Student: The target is a sulfotransferase family protein from Dyadobacter.

Target sequence: MQNKTLIIAGMHRSGTSLITQWLYRCGLHVGENLLGSGIGNDDGHYEDIVFYDFQRKLLTNKNIHDSGFTAECVPRLDPEEKKALKNIINRKNSLFEEWGWKDPRTCLFLRDYQELIPNAFYLVVFRDWRSTVSSMISRTYKVEYAGNEIIKKGWFVEFRKKRAYQKRIRKLCSDHASFFLRIWIFYNKEILDSIERVSKEHYTVINYNLLLKSDKAVFTQLKNYWKFALDYVNFKEIYKPGLLSKELNISKFVNRELIEEAHRLQNMLEKRSVFDSSEIQSPA

Starting minibinder: SERRRLRRRLEELSAGLRGEELERFARRAKRELRRRLAASDMSAQDKFLVMEHARAVLGDIRRARAAE

The predicted pose of the binder on its target:
Amino acid sequence: MQNKTLIIAGMHRSGTSLITQWLYRCGLHVGENLLGSGIGNDDGHYEDIVFYDFQRKLLTNKNIHDSGFTAECVPRLDPEEKKALKNIINRKNSLFEEWGWKDPRTCLFLRDYQELIPNAFYLVVFRDWRSTVSSMISRTYKVEYAGNEIIKKGWFVEFRKKRAYQKRIRKLCSDHASFFLRIWIFYNKEILDSIERVSKEHYTVINYNLLLKSDKAVFTQLKNYWKFALDYVNFKEIYKPGLLSKELNISKFVNRELIEEAHRLQNMLEKRSVFDSSEIQSPA
Amino acid sequence: SERRRLRRRLEELSAGLRGEELERFARRAKRELRRRLAASDMSAQDKFLVMEHARAVLGDIRRARAAE
């Protein structure tokens, strides 16, 4: 019977860490050992190291980059890989009646998870494609230029720092915006294909951009309909306004065909998303 | 593969390092890798992916040494 498993699925930089932190505060077990903080995730990634390590090995064995930054089809698991993953799942089930995990790479293996955990619940998270790609570029900037701070003061120094930032960001957008958008498109295609195979009673789609308003509706789905043993914490207690960088204008660095596909997929996700307009004002 | 070779090399060169010494090694290794990538004719995408792999490997090493 009767392990209850929550798969938290979303593209990189779609707010899955923050949502997982929120559900952890509500009482969900999300892993015995979690990947700690890093650049862009000061409070931690909330990625279960067991799934993080295993999924990276799967990608490496398939000659796909272990970050999961891919826009290409990922081969199904072979029998030995399935057996290894089933052992991980069985161990989790032996220790925890209710558990979940988050790792963006999970989006690349959803067909296999549907086979191995047929009664899993899916919490699907998406974020606006412009915001997601902007966030990936901002992270790349921080990683590339961490420690390049100018200590000297003066408005001329600040002016030069601003110009250097603008030049560097423009180059990063030119180099990477299309690549990151193709990944966003692929991940969200995999998500949409996956939920077509899952009954509507086993998935919920979250628009991250609206979560401050919809957190009670999401909680109600988990607690009252799916019967997870959780205690409500207002998502506003987790949300930190400074976590969202100013959005970069990335649309001019990407061709029209990719933009049209991103809009189409985002509209499909929005139509399926949980919305609660009534109770919590976004601090936006 | 090339990613496996990079992992082995980083593990070898970092052997015995921990704490502050390991962090200094990680910064130097990333800087040197960026320099080599800048001189290469790889695409921007591939250069980005090599750096992402290196960061993940250095993170794995950090976690392994913290557990010792």
């Amino acid at each position: 019977m009767q392990n209850k498993t929550l798969i938290i699925a979303g593209m990189h930089r779609s707010g899955t860490s923050l949502i997982t932190q929120w559900l952890y505060r509500c009482g969900l077990h999300v892993g015995e050992n979690l990947l700690g903080s890093g650049i862009g995730n000061d409070d931690g990634h909330y990625e279960d190291i067991v799934f993080y390590d295993f999924q990276r090995k799967l990608l490496t064995n398939k000659n796909i980059h272990d970050s999961g930054f891919t826009a290409e089809c990922v081969p199904r698991l072979d029998p030995e890989e399935k057996k290894a993953l089933k052992n991980i799942i069985n161990r989790k089930n032996s220790l925890f009646e209710e558990w979940g995990w988050k790792d963006p790479r999970t989006c690349l293996f959803l067909r296999d998870y549907q086979e191995l955990i047929p009664n899993a619940f899916y919490l699907v998270v998406f974020r606006d494609w412009r915001s997601t790609v902007s966030s990936m570029i901002s992270r790349t900037y921080k990683v590339e230029y961490a420690g390049n701070e100018i200590i000297k003061k003066g408005w001329f120094v600040e002016f030069r720092k601003k110009r250097a930032y603008q030049k560097r960001i423009r180059k990063l957008c030119s180099d990477h915006a299309s690549f990151f958008l193709r990944i966003w498109i692929f991940y969200n295609k995999e998500i949409l294909d996956s939920i077509e195979r899952v009954s509507k009673e086993h998935y919920t789609v979250i628009n991250y951009n609206l979560l401050l308003k919809s957190d009670k509706a999401v909680f109600t789905q988990l607690k009252n309909y799916w019967k997870f043993a959780l205690d409500y914490v207002n998502f506003k207690e987790i949300y930190k306004p400074g976590l969202l960088s100013k959005e970069l204008n990335i649309s001019k660095f990407v061709n029209r065909e990719l933009i049209e596909e991103a809009h189409r997929l985002q509209n499909m996700l929005e139509k399926r998303s949980v919305f609660d307009s009534s109770e919590i004002q976004s601090p936006a | 593969s090339e990613r496996r070779r990079l992992r082995r090399r980083l593990e070898e060169l970092s052997a015995g390092l921990r704490g502050e010494e390991l962090e200094r090694f990680a910064r130097r290794a990333k800087r040197e890798l960026r320099r080599r990538l800048a001189a290469s004719d790889m695409s921007a995408q591939d250069k980005f992916l090599v750096m992402e792999h290196a960061r993940a490997v250095l993170g794995d090493i950090r976690r392994a040494r913290a557990a010792e």

Tutor: All structures here are computed, as is every verdict on whether a replacement strengthens, weakens or maintains binding.

Student: Are the binder replacements E52G and R63S, taken together, harmful or helpful to the complex?

Tutor: Very harmful, the predictions say. Both sit in the binder's third helix. E52 lies against target F69 and forms a salt bridge with R139, while R63 touches target L35 and pairs with D53. The candidate has no reliable bound pose. Glycine and serine give up both charges, and glycine tends to destabilize helices, so either could be responsible.

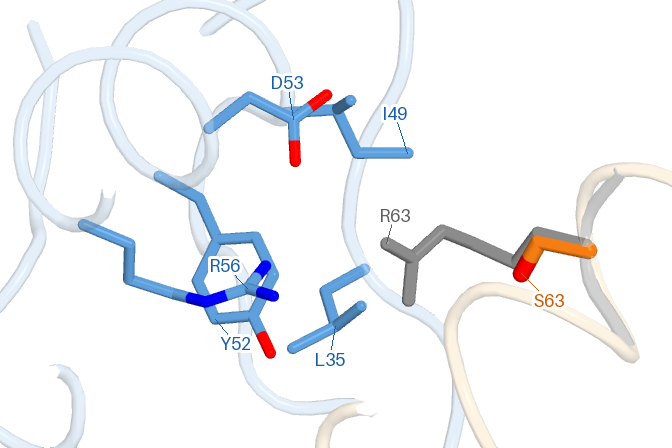
R63S is overlaid on the earlier pose near target L35, D53 and R56, with the old side chain gray, the new one orange and target residues blue. Each close-up shows one of several predicted models, with close polar atoms joined by dashes; the description keeps to bonds found in a majority of the models.

Student: If F48M and L49Q were made, would binding suffer?

Tutor: Yes, predicted binding would suffer badly. These third-helix residues meet a largely aromatic patch: F48 rests against target F69, T140, H176, F179 and F180, and L49 against H65, F69 and F179. No convincing complex emerges after the change. Methionine lacks the flat ring and glutamine is polar, so the pair probably suits this surface poorly.

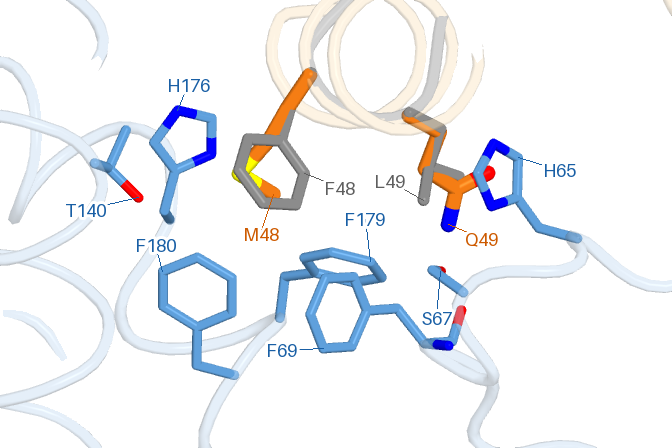
F48M and L49Q are overlaid on the earlier pose among target H65, F69, H176, F179 and F180.

Student: Is A15R with A44P deleterious to binding?

Tutor: Yes, it is expected to be severely deleterious, and the binder's placement becomes uncertain. Binder A15 is in a loop with no lasting target contact, whereas A44, early in the third helix, touches target D175. Proline might distort the backbone there, but its effect cannot be separated from the new arginine's.

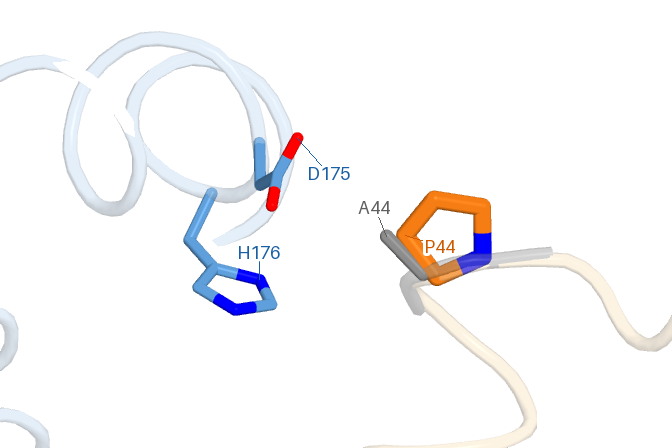
A44P is overlaid on the earlier pose beside target D175 and H176.

Student: Do A44F and Q45V harm or help the complex?

Tutor: They do great harm in the prediction. Binder A44 touches target D175, and its neighbor Q45 touches F179. Afterwards F44 lies against target H176, F179 and F180, and V45 against H65, F69 and F179. But the binder shifts: its F48 loses target T140 and H176, and its L49 loses F179. The new hydrophobic groups seem to compete for a patch that is already well filled.

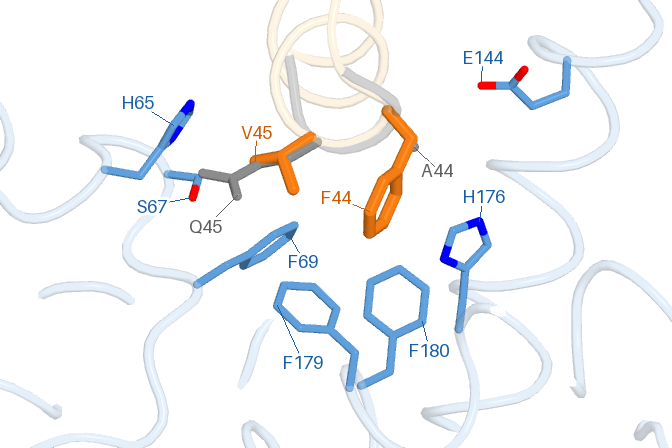
A44F and Q45V are shown near target H65, F69, H176, F179 and F180, with the old binder overlaid on the new pose.

Student: Would binding suffer with R4L and Q45E?

Tutor: Yes, modelled binding would fall sharply, with no trustworthy pose left. R4, in the binder's first helix, only grazes target T60 and N61. Q45E puts a negative charge where glutamine lies against target F179, not far from D175. That may be unfavorable, though R4L could contribute too.

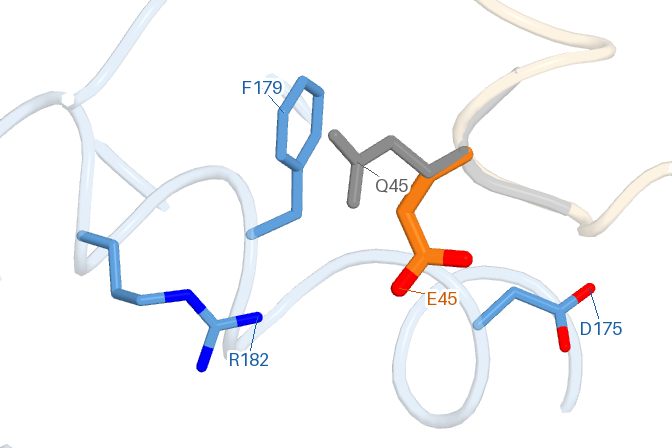
Q45E is overlaid on the earlier pose near target D175, F179 and R182.

Student: Are E52Q and D60E deleterious?

Tutor: Yes, strongly so by prediction, conservative as they look. The calculation cannot settle on a complex. Glutamine removes the charge that binder E52 offers target R139. Farther along the same helix, D60 pairs with target R56 while sitting near the like-charged D53, and a longer glutamate might upset that balance. Neither explanation is established.

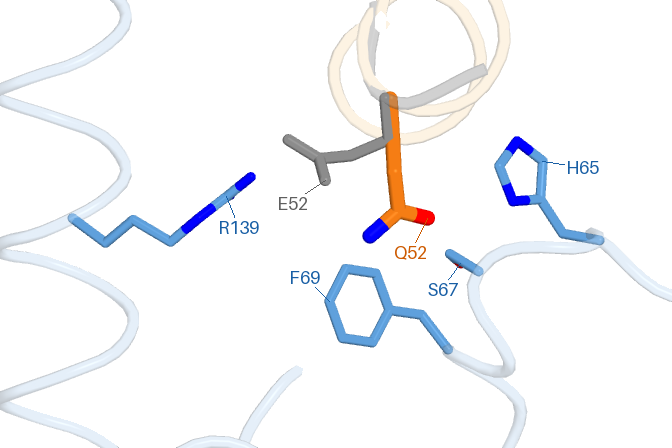
E52Q is overlaid on the earlier pose near target H65, F69 and R139.

Student: Is the pair R34K and L49W harmful or helpful?

Tutor: Harmful, according to the predictions. In the binder's second helix, R34 only brushes target V143 and E144, whereas K34 forms a salt bridge with E144 and touches Y145. W49 keeps leucine's partners, target H65, F69 and F179, but loses the backbone hydrogen bond to H65. Binder R3 also leaves H65, and R63 leaves L35. Tryptophan may be too bulky to seat the helix as before, and gains elsewhere, such as binder M51 reaching target E144, do not compensate.

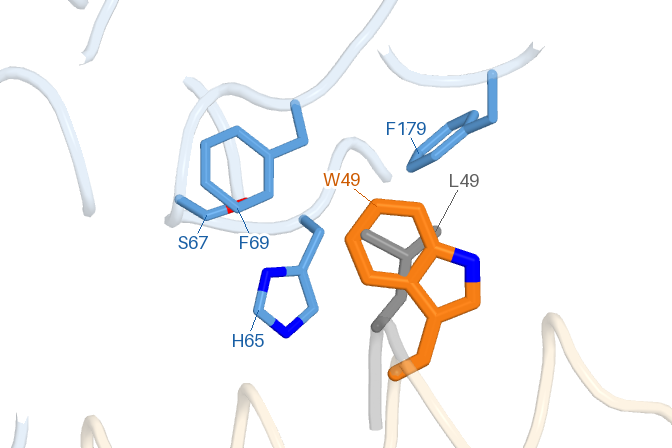
L49W is shown beside target H65, S67, F69 and F179.

Student: If R4K and R63E were made, would binding suffer?

Tutor: Yes, it is predicted to suffer greatly, and no dependable pose remains. R4K preserves the charge at the edge of the interface. R63E reverses one, which could relieve repulsion from target R56 but turns the salt bridge with D53 into a meeting of acids. Since the R63S candidate also fares badly, position 63 is the likelier cause.

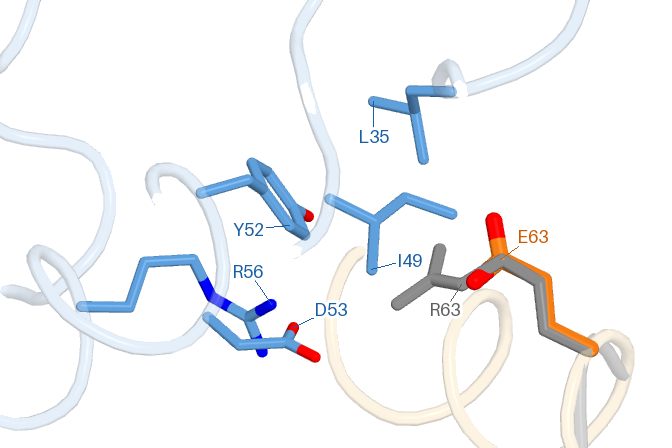
R63E is overlaid on the earlier pose near target L35, D53 and R56.

Student: Is M42K with M51L deleterious to binding?

Tutor: No, it is predicted to be advantageous. Binder position 42, in the loop before the third helix, has no persistent target contact as either residue. Within that helix, M51 has none either, and L51 just skims target E144. Binder H53 now also rests against target D66. Lysine may suit an exposed loop and leucine may steady the helix, but the contacts explain little. This candidate becomes the incumbent, carrying both replacements forward.

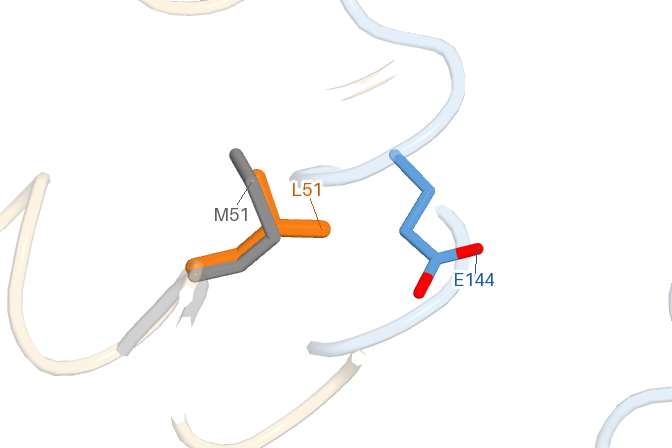
M51L is shown near target E144.

Student: Are L51A and A56I harmful or helpful to that incumbent?

Tutor: Neither; they are computed to be roughly neutral. A51 gives up the light touch on target E144. Binder A56, also in the third helix, scarcely reaches target Y52, R56 and D66, while isoleucine fills the space against R56, D66 and S67. Binder E52 gains contact with target H65, and H53 stops packing against D66. Gains and losses may cancel, and the incumbent stays.

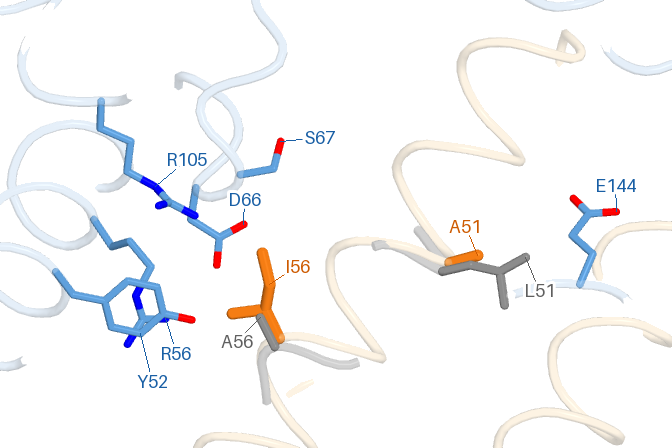
A56I and L51A are shown with target R56, D66, S67 and E144.

Student: Would R55L and A56L make binding suffer?

Tutor: No, predicted binding would actually improve. Binder R55 touches target V143 but sits near the positive R139. Leucine keeps the V143 contact without that repulsion. Next door, L56 reaches target R56, D66 and S67. Binder L51 also settles against V143, R63 touches target I49, and R34 hydrogen bonds to the backbone of target A146, although H53 packs less against D66. Charge relief and fuller packing could both matter. Both replacements enter the new incumbent.

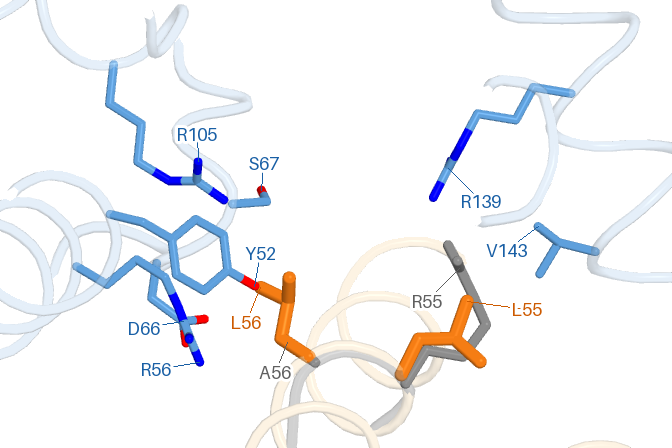
A56L and R55L are shown among target R56, D66, S67, R139 and V143.

Student: Are L49A and E52A deleterious?

Tutor: Yes, severely deleterious in the model, which finds no credible pose. In the incumbent, L49 covers target H65 and F179, and E52 touches F69 and pairs with R139. Alanine suits a helix but is too short to replace either side chain, so the center of the interface is probably left underfilled.

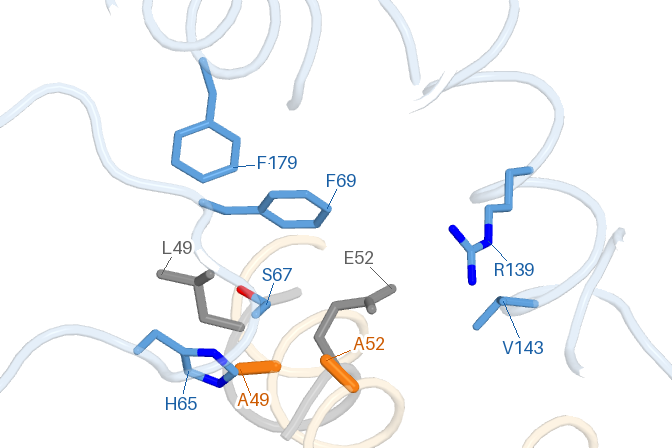
E52A and L49A are overlaid on the incumbent near target H65, F69, R139 and F179.

Student: Do E52L and L56Y harm or help?

Tutor: Neither; predicted binding is about the same. L52 loses the salt bridge to target R139 but lies against H65 and F69. Y56 keeps target D66 and S67, trading its contact with R56 for a hydrogen bond to R105. Binder F48 loses target F179 and gains V143. So the salt bridge is dispensable, at least alongside Y56. Nonpolar packing may substitute for it in a way that glycine, alanine and polar glutamine cannot. The incumbent stays.

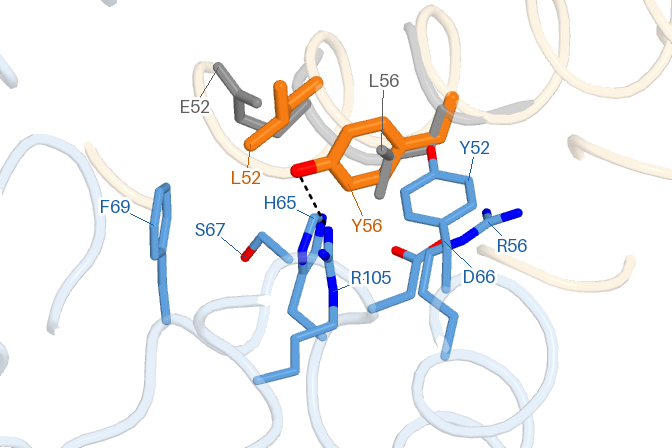
L56Y and E52L are shown with target H65, D66, S67, F69 and R105.

Student: If L51V and L55M were made, would binding suffer?

Tutor: No, it is expected to hold steady. Both binder leucines rest against target V143. Methionine maintains that contact, while the shorter valine hardly reaches, and binder R34 loses its hydrogen bond to target A146. This patch seems tolerant of different nonpolar shapes. Neither replacement is kept.

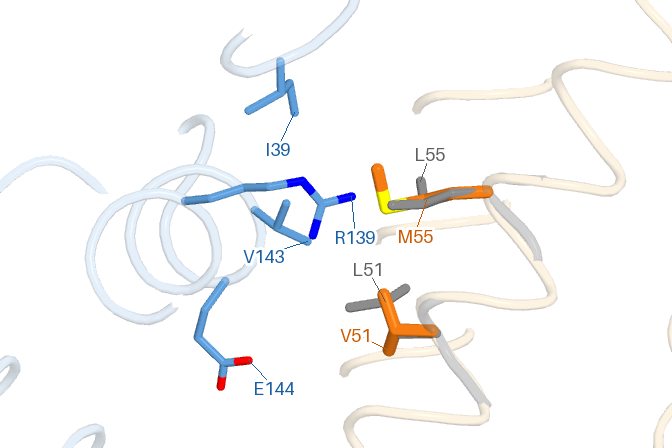
L55M and L51V are shown near target R139, V143 and E144.

Student: Is R7K with L56I deleterious?

Tutor: No, it is neutral in the predictions. R7, in the binder's first helix, sits near the like-charged target R56, while K7 makes no sustained contact. I56 meets target R56, D66 and S67 just as leucine does, and binder R63 forms a salt bridge with target D53. These adjustments bring no clear advantage, so the incumbent stands.

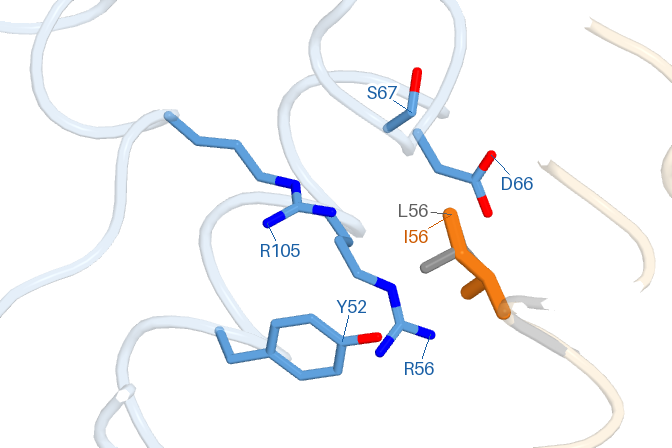
L56I is shown beside target R56, D66 and S67.

Student: Which design comes out best overall?

Tutor: The one carrying M42K, M51L, R55L and A56L. It is predicted to bind better than the start, with a confidently modelled interface.

Final sequence: SERRRLRRRLEELSAGLRGEELERFARRAKRELRRRLAASDKSAQDKFLVLEHALLVLGDIRRARAAE

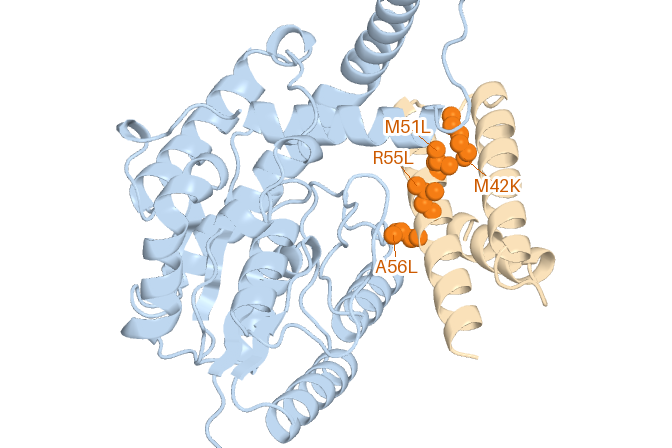
The final complex shows the target in pale blue, the binder in pale orange and side chains that differ from the start as orange spheres.

Student: What does this target want from a binder?

Tutor: The predictions favor an interface carried by the third helix, though paired replacements leave individual contributions uncertain. At its center, keep F48 against the target's aromatic patch of F69, H176, F179 and F180, with L49 beside H65 and F179. Position 52 appears to need either glutamate, pairing with target R139, or a nonpolar side chain such as leucine, seen only alongside Y56.

Around that center, they favor nonpolar residues at binder 51 and 55, facing target V143, and leucine or a similarly substantial residue at 56, by target D66 and S67. Retain binder H53 for its hydrogen bond to target D66, and D60 and R63 near target R56 and D53.

They argue against crowding the aromatic patch from binder 44 and 45, proline at 44, an acid at 45 or 63, shrinking or greatly enlarging L49, and a positive charge at 55 beside target R139.